Engineer: The target is a DUF3768 domain-containing protein from Phyllobacteriaceae: MLDENLVKIRQLNDDLRIRRLGGTIVITAGIAGLGASAVTKTIAAIAAFDAFTPENDPNGEHDCAVMTVDGVKIIWKIDYYDLKRQFLSPDASDRNVTSRVMTVMRADEY

The starting binder is a nanobody: EVQLVESGGGLVQPGGSLRLSCAASGFTFRPVDIIGWVRRAPGKGEELVARISLALGETSYADSVKGRFTISADISKNTAYLQMNSLRVEDTAVYYCAKLEIYPFLGDIEVLYWGQGTLVTVSS

Folding the sequences together gives this model.
Amino acid sequence: MLDENLVKIRQLNDDLRIRRLGGTIVITAGIAGLGASAVTKTIAAIAAFDAFTPENDPNGEHDCAVMTVDGVKIIWKIDYYDLKRQFLSPDASDRNVTSRVMTVMRADEY
Amino acid sequence: EVQLVESGGGLVQPGGSLRLSCAASGFTFRPVDIIGWVRRAPGKGEELVARISLALGETSYADSVKGRFTISADISKNTAYLQMNSLRVEDTAVYYCAKLEIYPFLGDIEVLYWGQGTLVTVSS
Repeated sequence: MLDENLVKIRQLNDDLRIRRLGGTIVITAGIAGLGASAVTKTIAAIAAFDAFTPENDPNGEHDCAVMTVDGVKIIWKIDYYDLKRQFLSPDASDRNVTSRVMTVMRADEY
Repeated sequence: EVQLVESGGGLVQPGGSLRLSCAASGFTFRPVDIIGWVRRAPGKGEELVARISLALGETSYADSVKGRFTISADISKNTAYLQMNSLRVEDTAVYYCAKLEIYPFLGDIEVLYWGQGTLVTVSS
């Protein structure tokens, strides 16, 4: 049985990853250096990612993954901050107190 | 349920070597995971001495141990290691295995799970 808060967190994470809603997507210098076309392709590939398993996503949050796009191994990770982005969110399931940030980086920057 | 169990600590003379092990149970190492070793010496704060990102095997070390300590992991055994060479008296501490969480936007590192600790004493 999934926790109500977990289901909300997953939906909010999917909204950001898939639809670019409810948060901020940031890229690292390593990702930016791939060039504008590769960055666009990487963001689209992240939106299309569906290979979550109990092993790589045991809590079911859909908050991070390691994947390969055109031979480049990358990591994307969604973190839940308070609205001033100084501390972690007091409640990751509550969008009114959470600044949700997805960071996209090369695996070697992690 | 989640456990990190350290072993391999003990008494060693200056210049000696020890190898610490950290066996994880209750979770399986994943490529997104980061494992580290934190030490606490008497009267001193905590120091993250080494970490390894499992995605590419990238490692990072505190300046105080760089060139002397090596962190590694064997995902198939769900175990991480810290090889400590050229040990000094100031390396005396309780060494904790830790599963770390990195917050790239803030540049913060937090300990998600702590091990029980293993004592390393470097003494003549």

Where do they meet?

Analyst: The nanobody covers target strands bearing Cys64, Val66, Lys77 and Tyr81, plus nearby helix and loop residues such as Asp108 and Tyr110. Its three binding loops, CDR1 to CDR3, all take part. Numbering runs sequentially along each chain, without an antibody scheme. All structures and outcomes here are computed predictions, untested by experiment. Each design modifies the best so far, called the template.

Engineer: Binder Ile34 in CDR1 rests against target Tyr110. Would isoleucine 34 to valine tighten or loosen the grip?

Analyst: Tighten it, in the prediction, so this becomes the template. Val34 still meets Tyr110, and binder Ile102 joins it, although binder Val32 loses its backbone hydrogen bond to that tyrosine. The smaller side chain may let the ring settle differently.

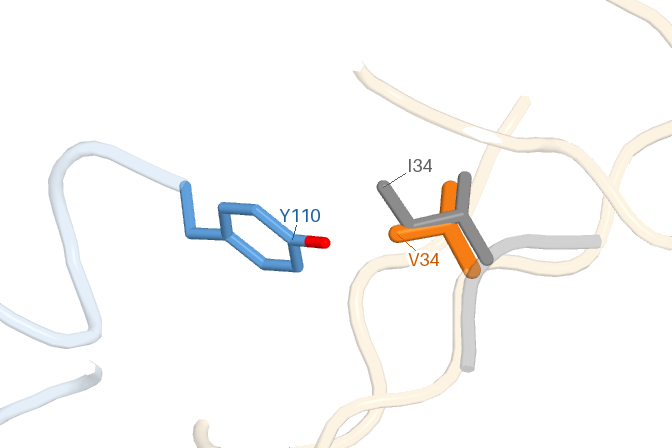
Isoleucine 34 to valine beside target Tyr110, with the old side chain gray, the new one orange and target residues blue. The close-ups each come from a single predicted structure, whose polar contacts are dashed; the text follows the consensus of the predictions, so the two can differ.

Engineer: Binder Arg30 in CDR1 touches target Glu55, Asn56 and Pro58 and hydrogen-bonds to Asn56's backbone. Tyr103 in CDR3 meets target Asp79 and Leu88. Is arginine 30 to histidine with tyrosine 103 to glutamate neutral for binding?

Analyst: No, it's predicted to be very detrimental. No reliable pose emerges. Histidine may lack the reach, and glutamate may repel Asp79.

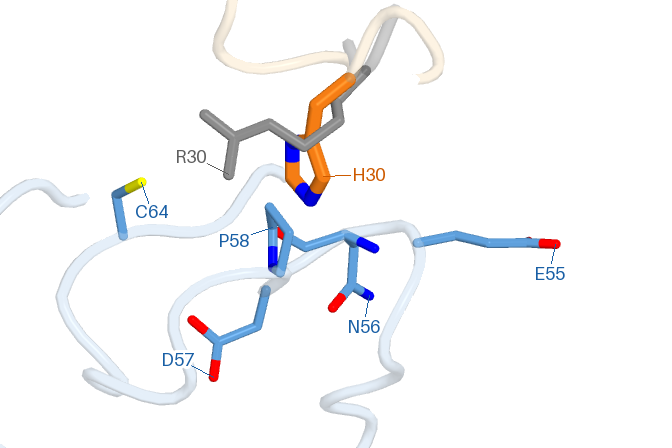
Arginine 30 to histidine, overlaid on the template's pose near target Glu55, Asn56 and Pro58.

Engineer: Leu56 in CDR2 lies against target Lys73, Ala107 and Asp108. Does leucine 56 to glutamate, with arginine 30 to glutamate beside target Asn56, weaken the interaction?

Analyst: Yes, the modelled interaction weakens greatly. The binder's placement is uncertain, but both replacements would bring negative charge toward already acidic patches.

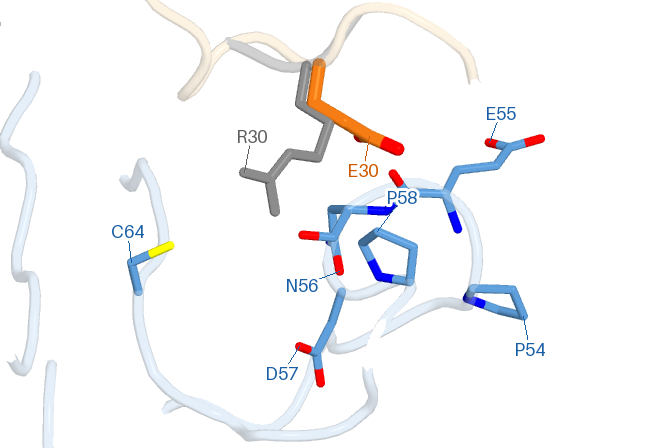
Arginine 30 to glutamate, overlaid on the template's pose near target Glu55, Asn56 and Asp57.

Engineer: Binder Val32 touches target Cys64, Ala65 and Val66, and Glu58 in CDR2 touches target Asp108. Would valine 32 to isoleucine with glutamate 58 to leucine tighten or loosen the grip?

Analyst: The predicted grip tightens, and both replacements enter the template. Ile32 trades Ala65 for target Ile75 and Tyr110, while Leu58 stays against Asp108. Fuller hydrophobic packing, relief of charge repulsion, or both could be responsible.

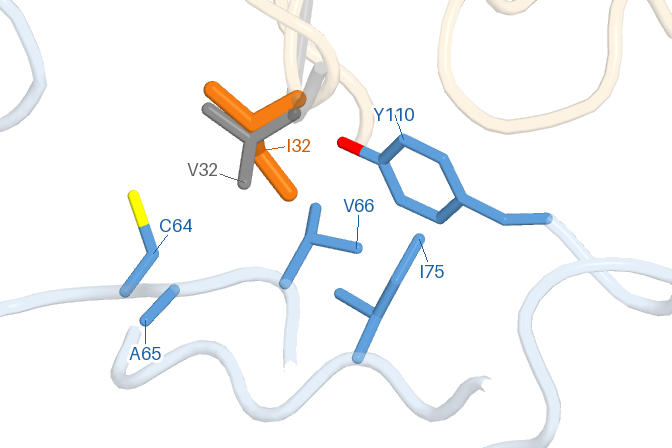
Valine 32 to isoleucine among target Cys64, Val66, Ile75 and Tyr110.

Engineer: Leu106 in CDR3 contacts target Tyr81. Is leucine 106 to tryptophan a neutral change?

Analyst: Yes, about neutral as computed, so the template keeps leucine. Tryptophan adds contacts from target Arg85 through Leu88 and a hydrogen bond to Arg85's backbone, while binder Phe105 loses target Val26. That loss may offset the gains.

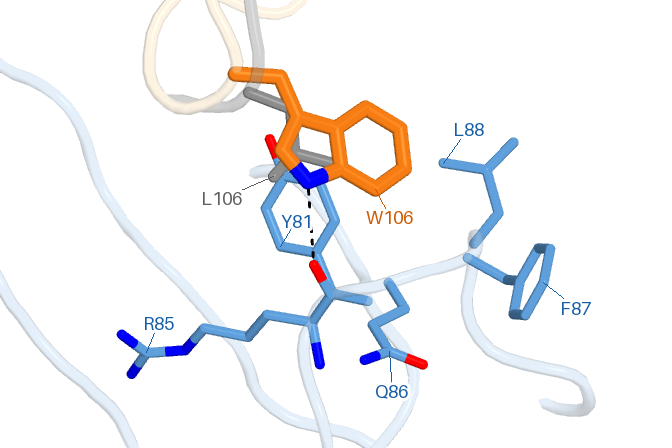
Leucine 106 to tryptophan beside target Tyr81 and Arg85 through Leu88.

Engineer: Binder Leu58 sits on target Asp108, and binder Tyr103 on target Asp79 and Leu88. Does leucine 58 to histidine with tyrosine 103 to tryptophan weaken the interaction?

Analyst: Yes, sharply, by prediction. His58 hydrogen-bonds to target Tyr110's backbone in place of the Asp108 contact, and Trp103 keeps its neighbours and adds target Tyr81. These contacts don't explain so large a drop.

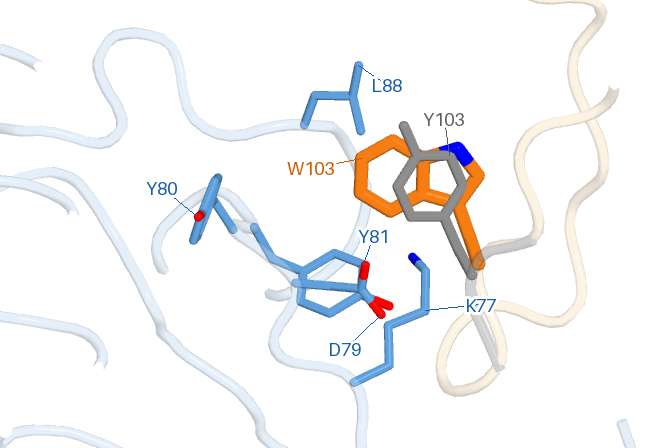
Tyrosine 103 to tryptophan near target Asp79, Tyr81 and Leu88.

Engineer: Phe105 in CDR3 nestles among target Val26, Tyr81, Arg85 and Val101, with binder Leu106 also on Tyr81. Would phenylalanine 105 to proline plus leucine 106 to glycine tighten or loosen the grip?

Analyst: Loosen it considerably, the model suggests, leaving no dependable pose. Removing two large hydrophobic side chains probably strips away packing, and proline and glycine may also reshape the loop.

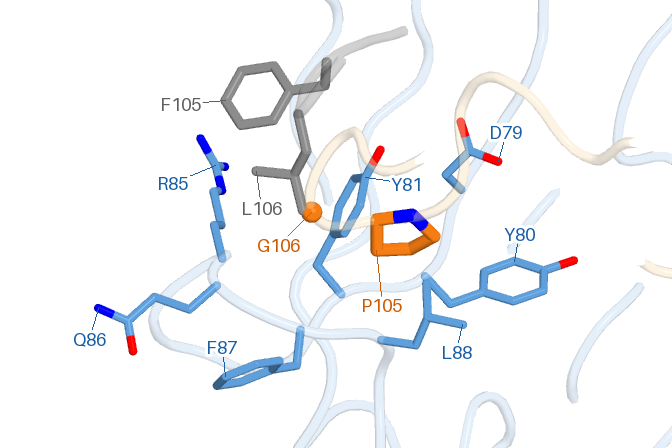
Phenylalanine 105 to proline and leucine 106 to glycine, overlaid on the template's pose near target Tyr81 and Arg85.

Engineer: Is it neutral to combine arginine 30 to tyrosine, at the contact with target Asn56 and Pro58, and phenylalanine 105 to arginine, in that Tyr81 patch?

Analyst: No, it's expected to be highly detrimental. The new contacts can't be trusted, but arginine would put charge into a largely hydrophobic patch beside target Arg85, and tyrosine may not reproduce the Asn56 hydrogen bond.

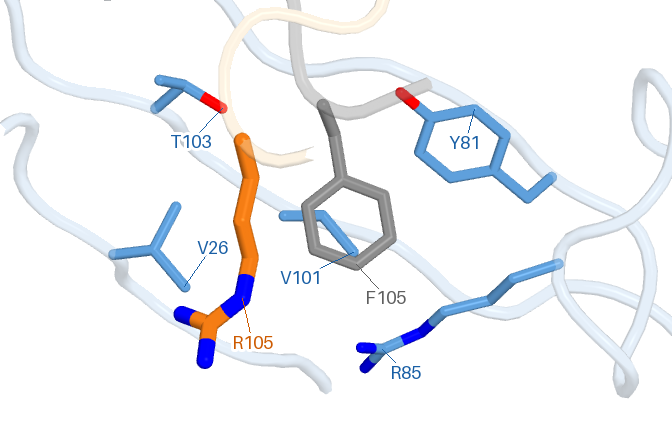
Phenylalanine 105 to arginine near target Val26, Tyr81, Arg85 and Val101.

Engineer: Ser53 in CDR2 touches target Tyr110 and hydrogen-bonds to its backbone. The binder's own Asp108, in CDR3, has no stable target contact. Does serine 53 to asparagine with aspartate 108 to arginine weaken the interaction?

Analyst: No, the predicted interaction tightens, giving a new template. Asn53 bonds instead to target Ala107's backbone, and Arg108 to target Gln86's backbone. The longer side chains may reach these partners more easily, though neither can be credited alone.

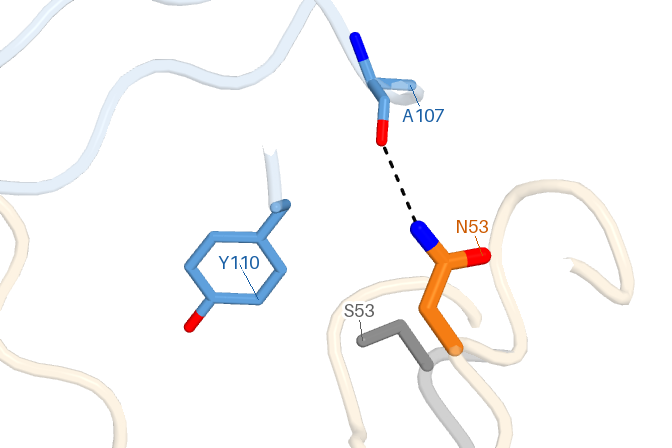
Serine 53 to asparagine beside target Ala107 and Tyr110.

Engineer: Binder Leu58 still rests on target Asp108. Would leucine 58 to lysine tighten or loosen the grip?

Analyst: Neither, likely: computed binding is about the same, and leucine stays. Lysine keeps the contact and hydrogen-bonds to Asp108's backbone, but shows no salt bridge. The cost of shedding water may cancel the gain.

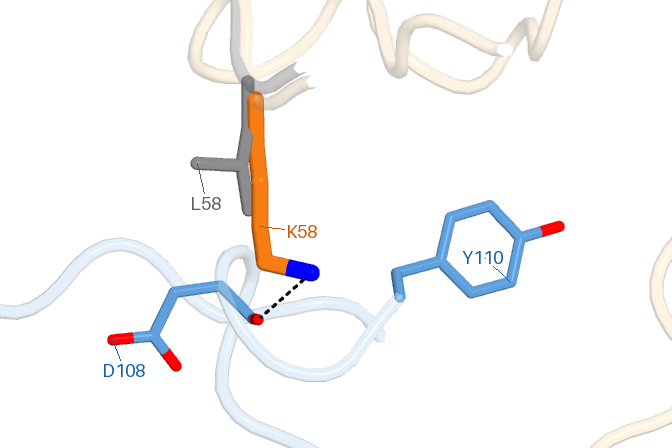
Leucine 58 to lysine near target Asp108 and Tyr110.

Engineer: Binder Arg30 holds target Asn56 and Pro58, and binder Tyr103 meets target Asp79 and Leu88. Is arginine 30 to asparagine with tyrosine 103 to phenylalanine neutral?

Analyst: No, the prediction is strongly detrimental. Phe103 keeps the same neighbours, whereas Asn30 only grazes target Glu55 and Asn56. Losing arginine's reach seems the likelier cause, though the missing tyrosine hydroxyl could contribute.

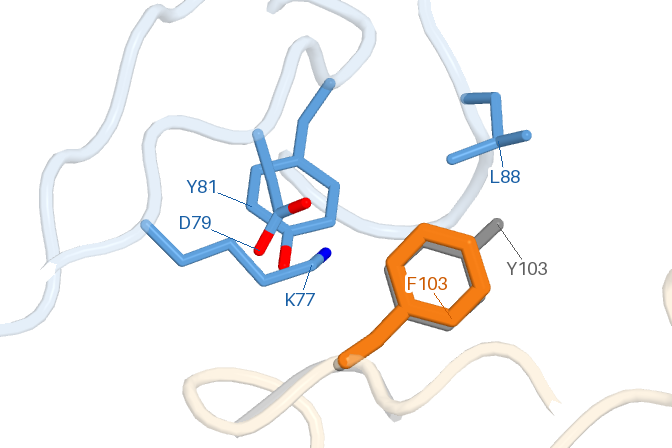
Tyrosine 103 to phenylalanine near target Asp79 and Leu88.

Engineer: Does leucine 56 to isoleucine, against target Lys73, Ala107 and Asp108, weaken the interaction when paired with phenylalanine 105 to proline in the target's Tyr81 patch?

Analyst: Yes, predicted binding falls steeply. Ile56 retains its partners, but Pro105 keeps only Tyr81. Binder Arg30 also loses its hydrogen bond, and binder Ile32 exchanges target Val66 for Lys77. Removing the ring may unsettle the wider interface.

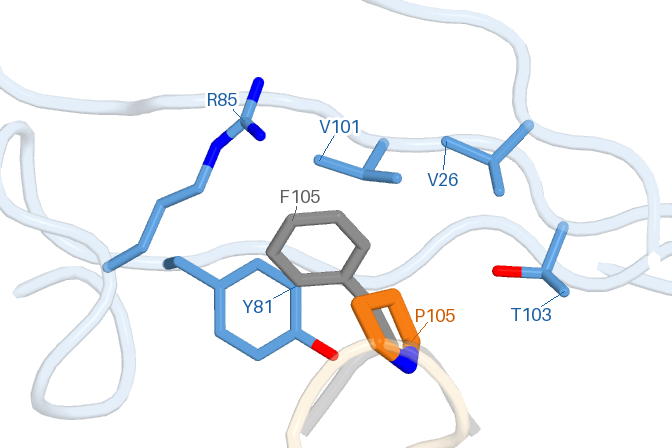
Phenylalanine 105 to proline among target Val26, Tyr81, Arg85 and Val101.

Engineer: Binder Asn53 bonds to target Ala107's backbone. Would asparagine 53 to serine, again with phenylalanine 105 to proline, tighten or loosen the grip?

Analyst: Loosen it greatly, as modelled, with no clear binding pose. Earlier templates accommodate serine, so suspicion falls on proline, although no design isolates it.

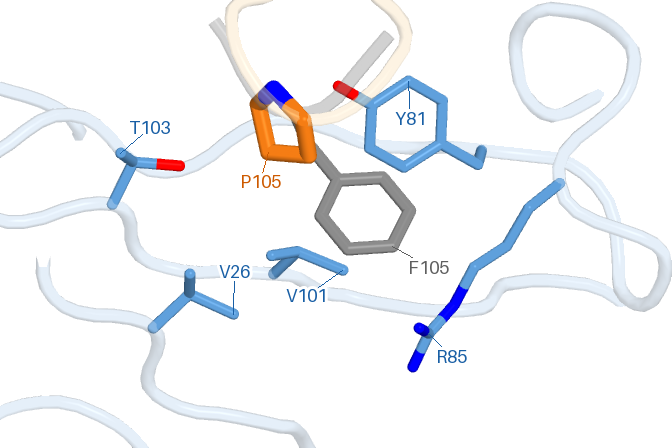
Phenylalanine 105 to proline near target Val26, Tyr81, Val101 and Thr103.

Engineer: Binder Val34 touches target Tyr110, and binder Leu58 target Asp108. Is valine 34 to tryptophan with leucine 58 to histidine neutral?

Analyst: No, it's predicted to be detrimental. Both new residues hydrogen-bond to Tyr110, but CDR1's contacts rearrange. Arg30 leaves target Asn56 for a salt bridge with target Asp63, and Ile32 loses target Val66. Tryptophan's bulk may displace the loop, though histidine could share the blame.

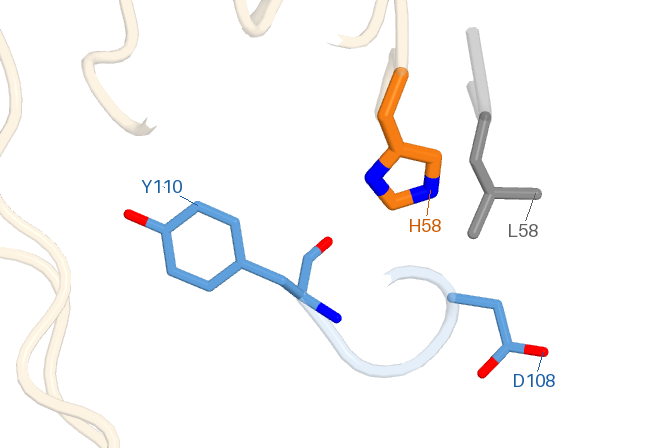
Leucine 58 to histidine beside target Asp108 and Tyr110.

Engineer: Arg51 in CDR2 just brushes target Tyr110, while binder Asn53 bonds to target Ala107. Does arginine 51 to serine with asparagine 53 to leucine weaken the interaction?

Analyst: Yes, severely, in the model. Ser51 makes no lasting contact, and Leu53 leans on Tyr110 without the Ala107 bond. Hydrogen bonds from binder Arg30 to target Asn56 and binder Ala55 to target Lys73 also vanish, suggesting the pair disturbs how both loops sit.

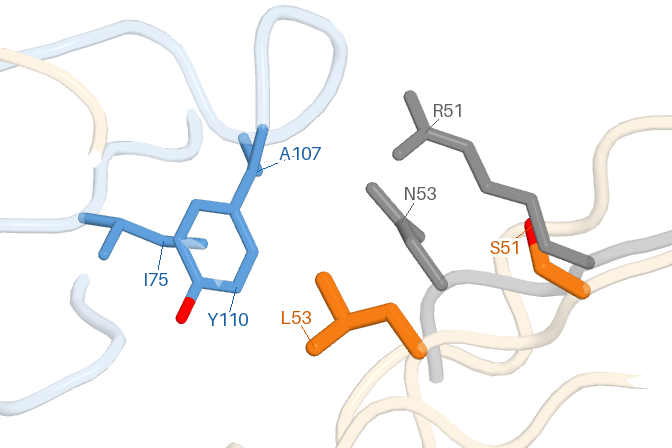
Asparagine 53 to leucine and arginine 51 to serine near target Ile75, Ala107 and Tyr110.

Engineer: Binder Ile32 fits among target Cys64, Val66, Ile75 and Tyr110. Would isoleucine 32 to glutamate tighten or loosen the grip?

Analyst: The computed grip is far looser. Glutamate retains only Cys64, probably because a charged group is poorly suited to this hydrophobic pocket.

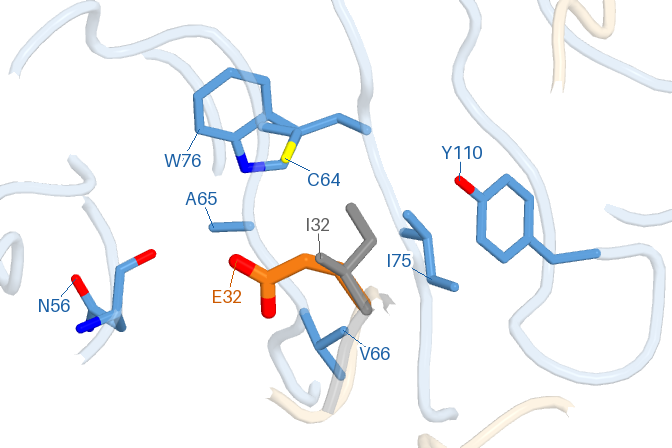
Isoleucine 32 to glutamate among target Cys64, Val66, Ile75 and Tyr110.

Engineer: In the same pocket, is isoleucine 32 to alanine neutral?

Analyst: No, a large loss is predicted. Alanine only skims target Cys64, Val66 and Tyr110. Being nonpolar seems insufficient without the volume to fill the space.

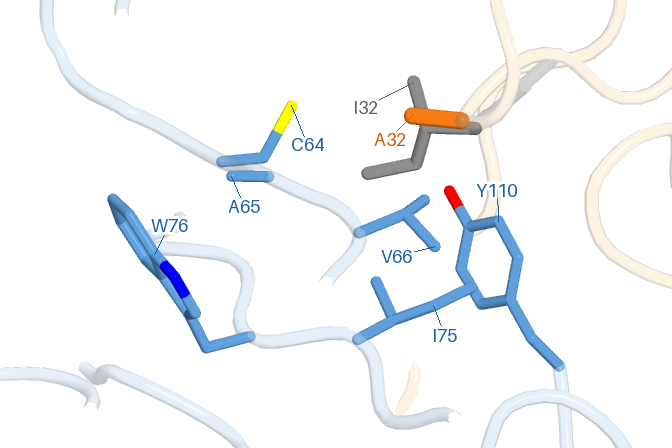
Isoleucine 32 to alanine among target Cys64, Val66, Ile75 and Tyr110.

Engineer: Does isoleucine 32 to tryptophan there, with arginine 30 to lysine at the contact with target Asn56 and Pro58, weaken the interaction?

Analyst: Yes, it's expected to weaken greatly. The pose shifts, Lys30 has no consistent partner, and Trp32 lies against target Pro58 and Asn59 instead of the pocket. Binder Val34 loses target Tyr110, and binder Asn53 its hydrogen bond. Tryptophan is probably too large, and lysine may be a poor substitute for arginine.

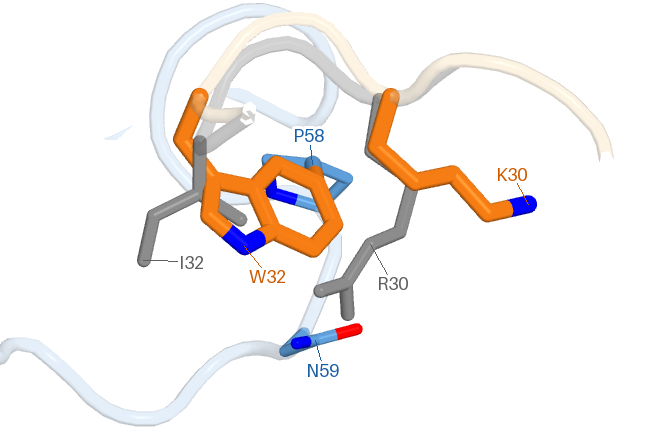
Isoleucine 32 to tryptophan and arginine 30 to lysine near target Pro58 and Asn59, with the old binder overlaid on the new pose.

Engineer: Which design comes out best overall?

Analyst: The one carrying valine 32 to isoleucine, isoleucine 34 to valine, serine 53 to asparagine, glutamate 58 to leucine and aspartate 108 to arginine. It has a confidently modelled interface and is predicted to bind far better than the start: EVQLVESGGGLVQPGGSLRLSCAASGFTFRPIDVIGWVRRAPGKGEELVARINLALGLTSYADSVKGRFTISADISKNTAYLQMNSLRVEDTAVYYCAKLEIYPFLGRIEVLYWGQGTLVTVSS

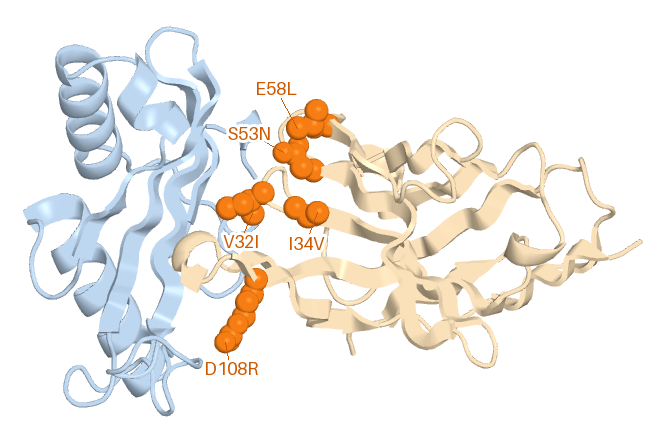
The whole final complex, with the target pale blue, the binder pale orange and side chains that differ from the start as orange spheres.

Engineer: What does this target want from a binder?

Analyst: The predictions most clearly favor a medium-sized, branched hydrophobic residue at binder position 32, filling the pocket of target Cys64, Val66, Ile75 and Tyr110. They also favor keeping binder Arg30 to reach target Asn56's backbone, Phe105 for the hydrophobic patch and Tyr103 over target Asp79 and Leu88, although that evidence comes from paired replacements.

On the binder, compact valine suits position 34, and hydrogen-bond donors at 53 and 108 do well together. Position 58 accepts leucine or lysine, and 106 leucine or tryptophan. The predictions argue against glutamate facing the target's acidic patches, a charged, tiny or oversized residue at 32, and proline or arginine at 105. Extra contacts alone are a poor guide, since several designs gain them without any predicted gain in binding.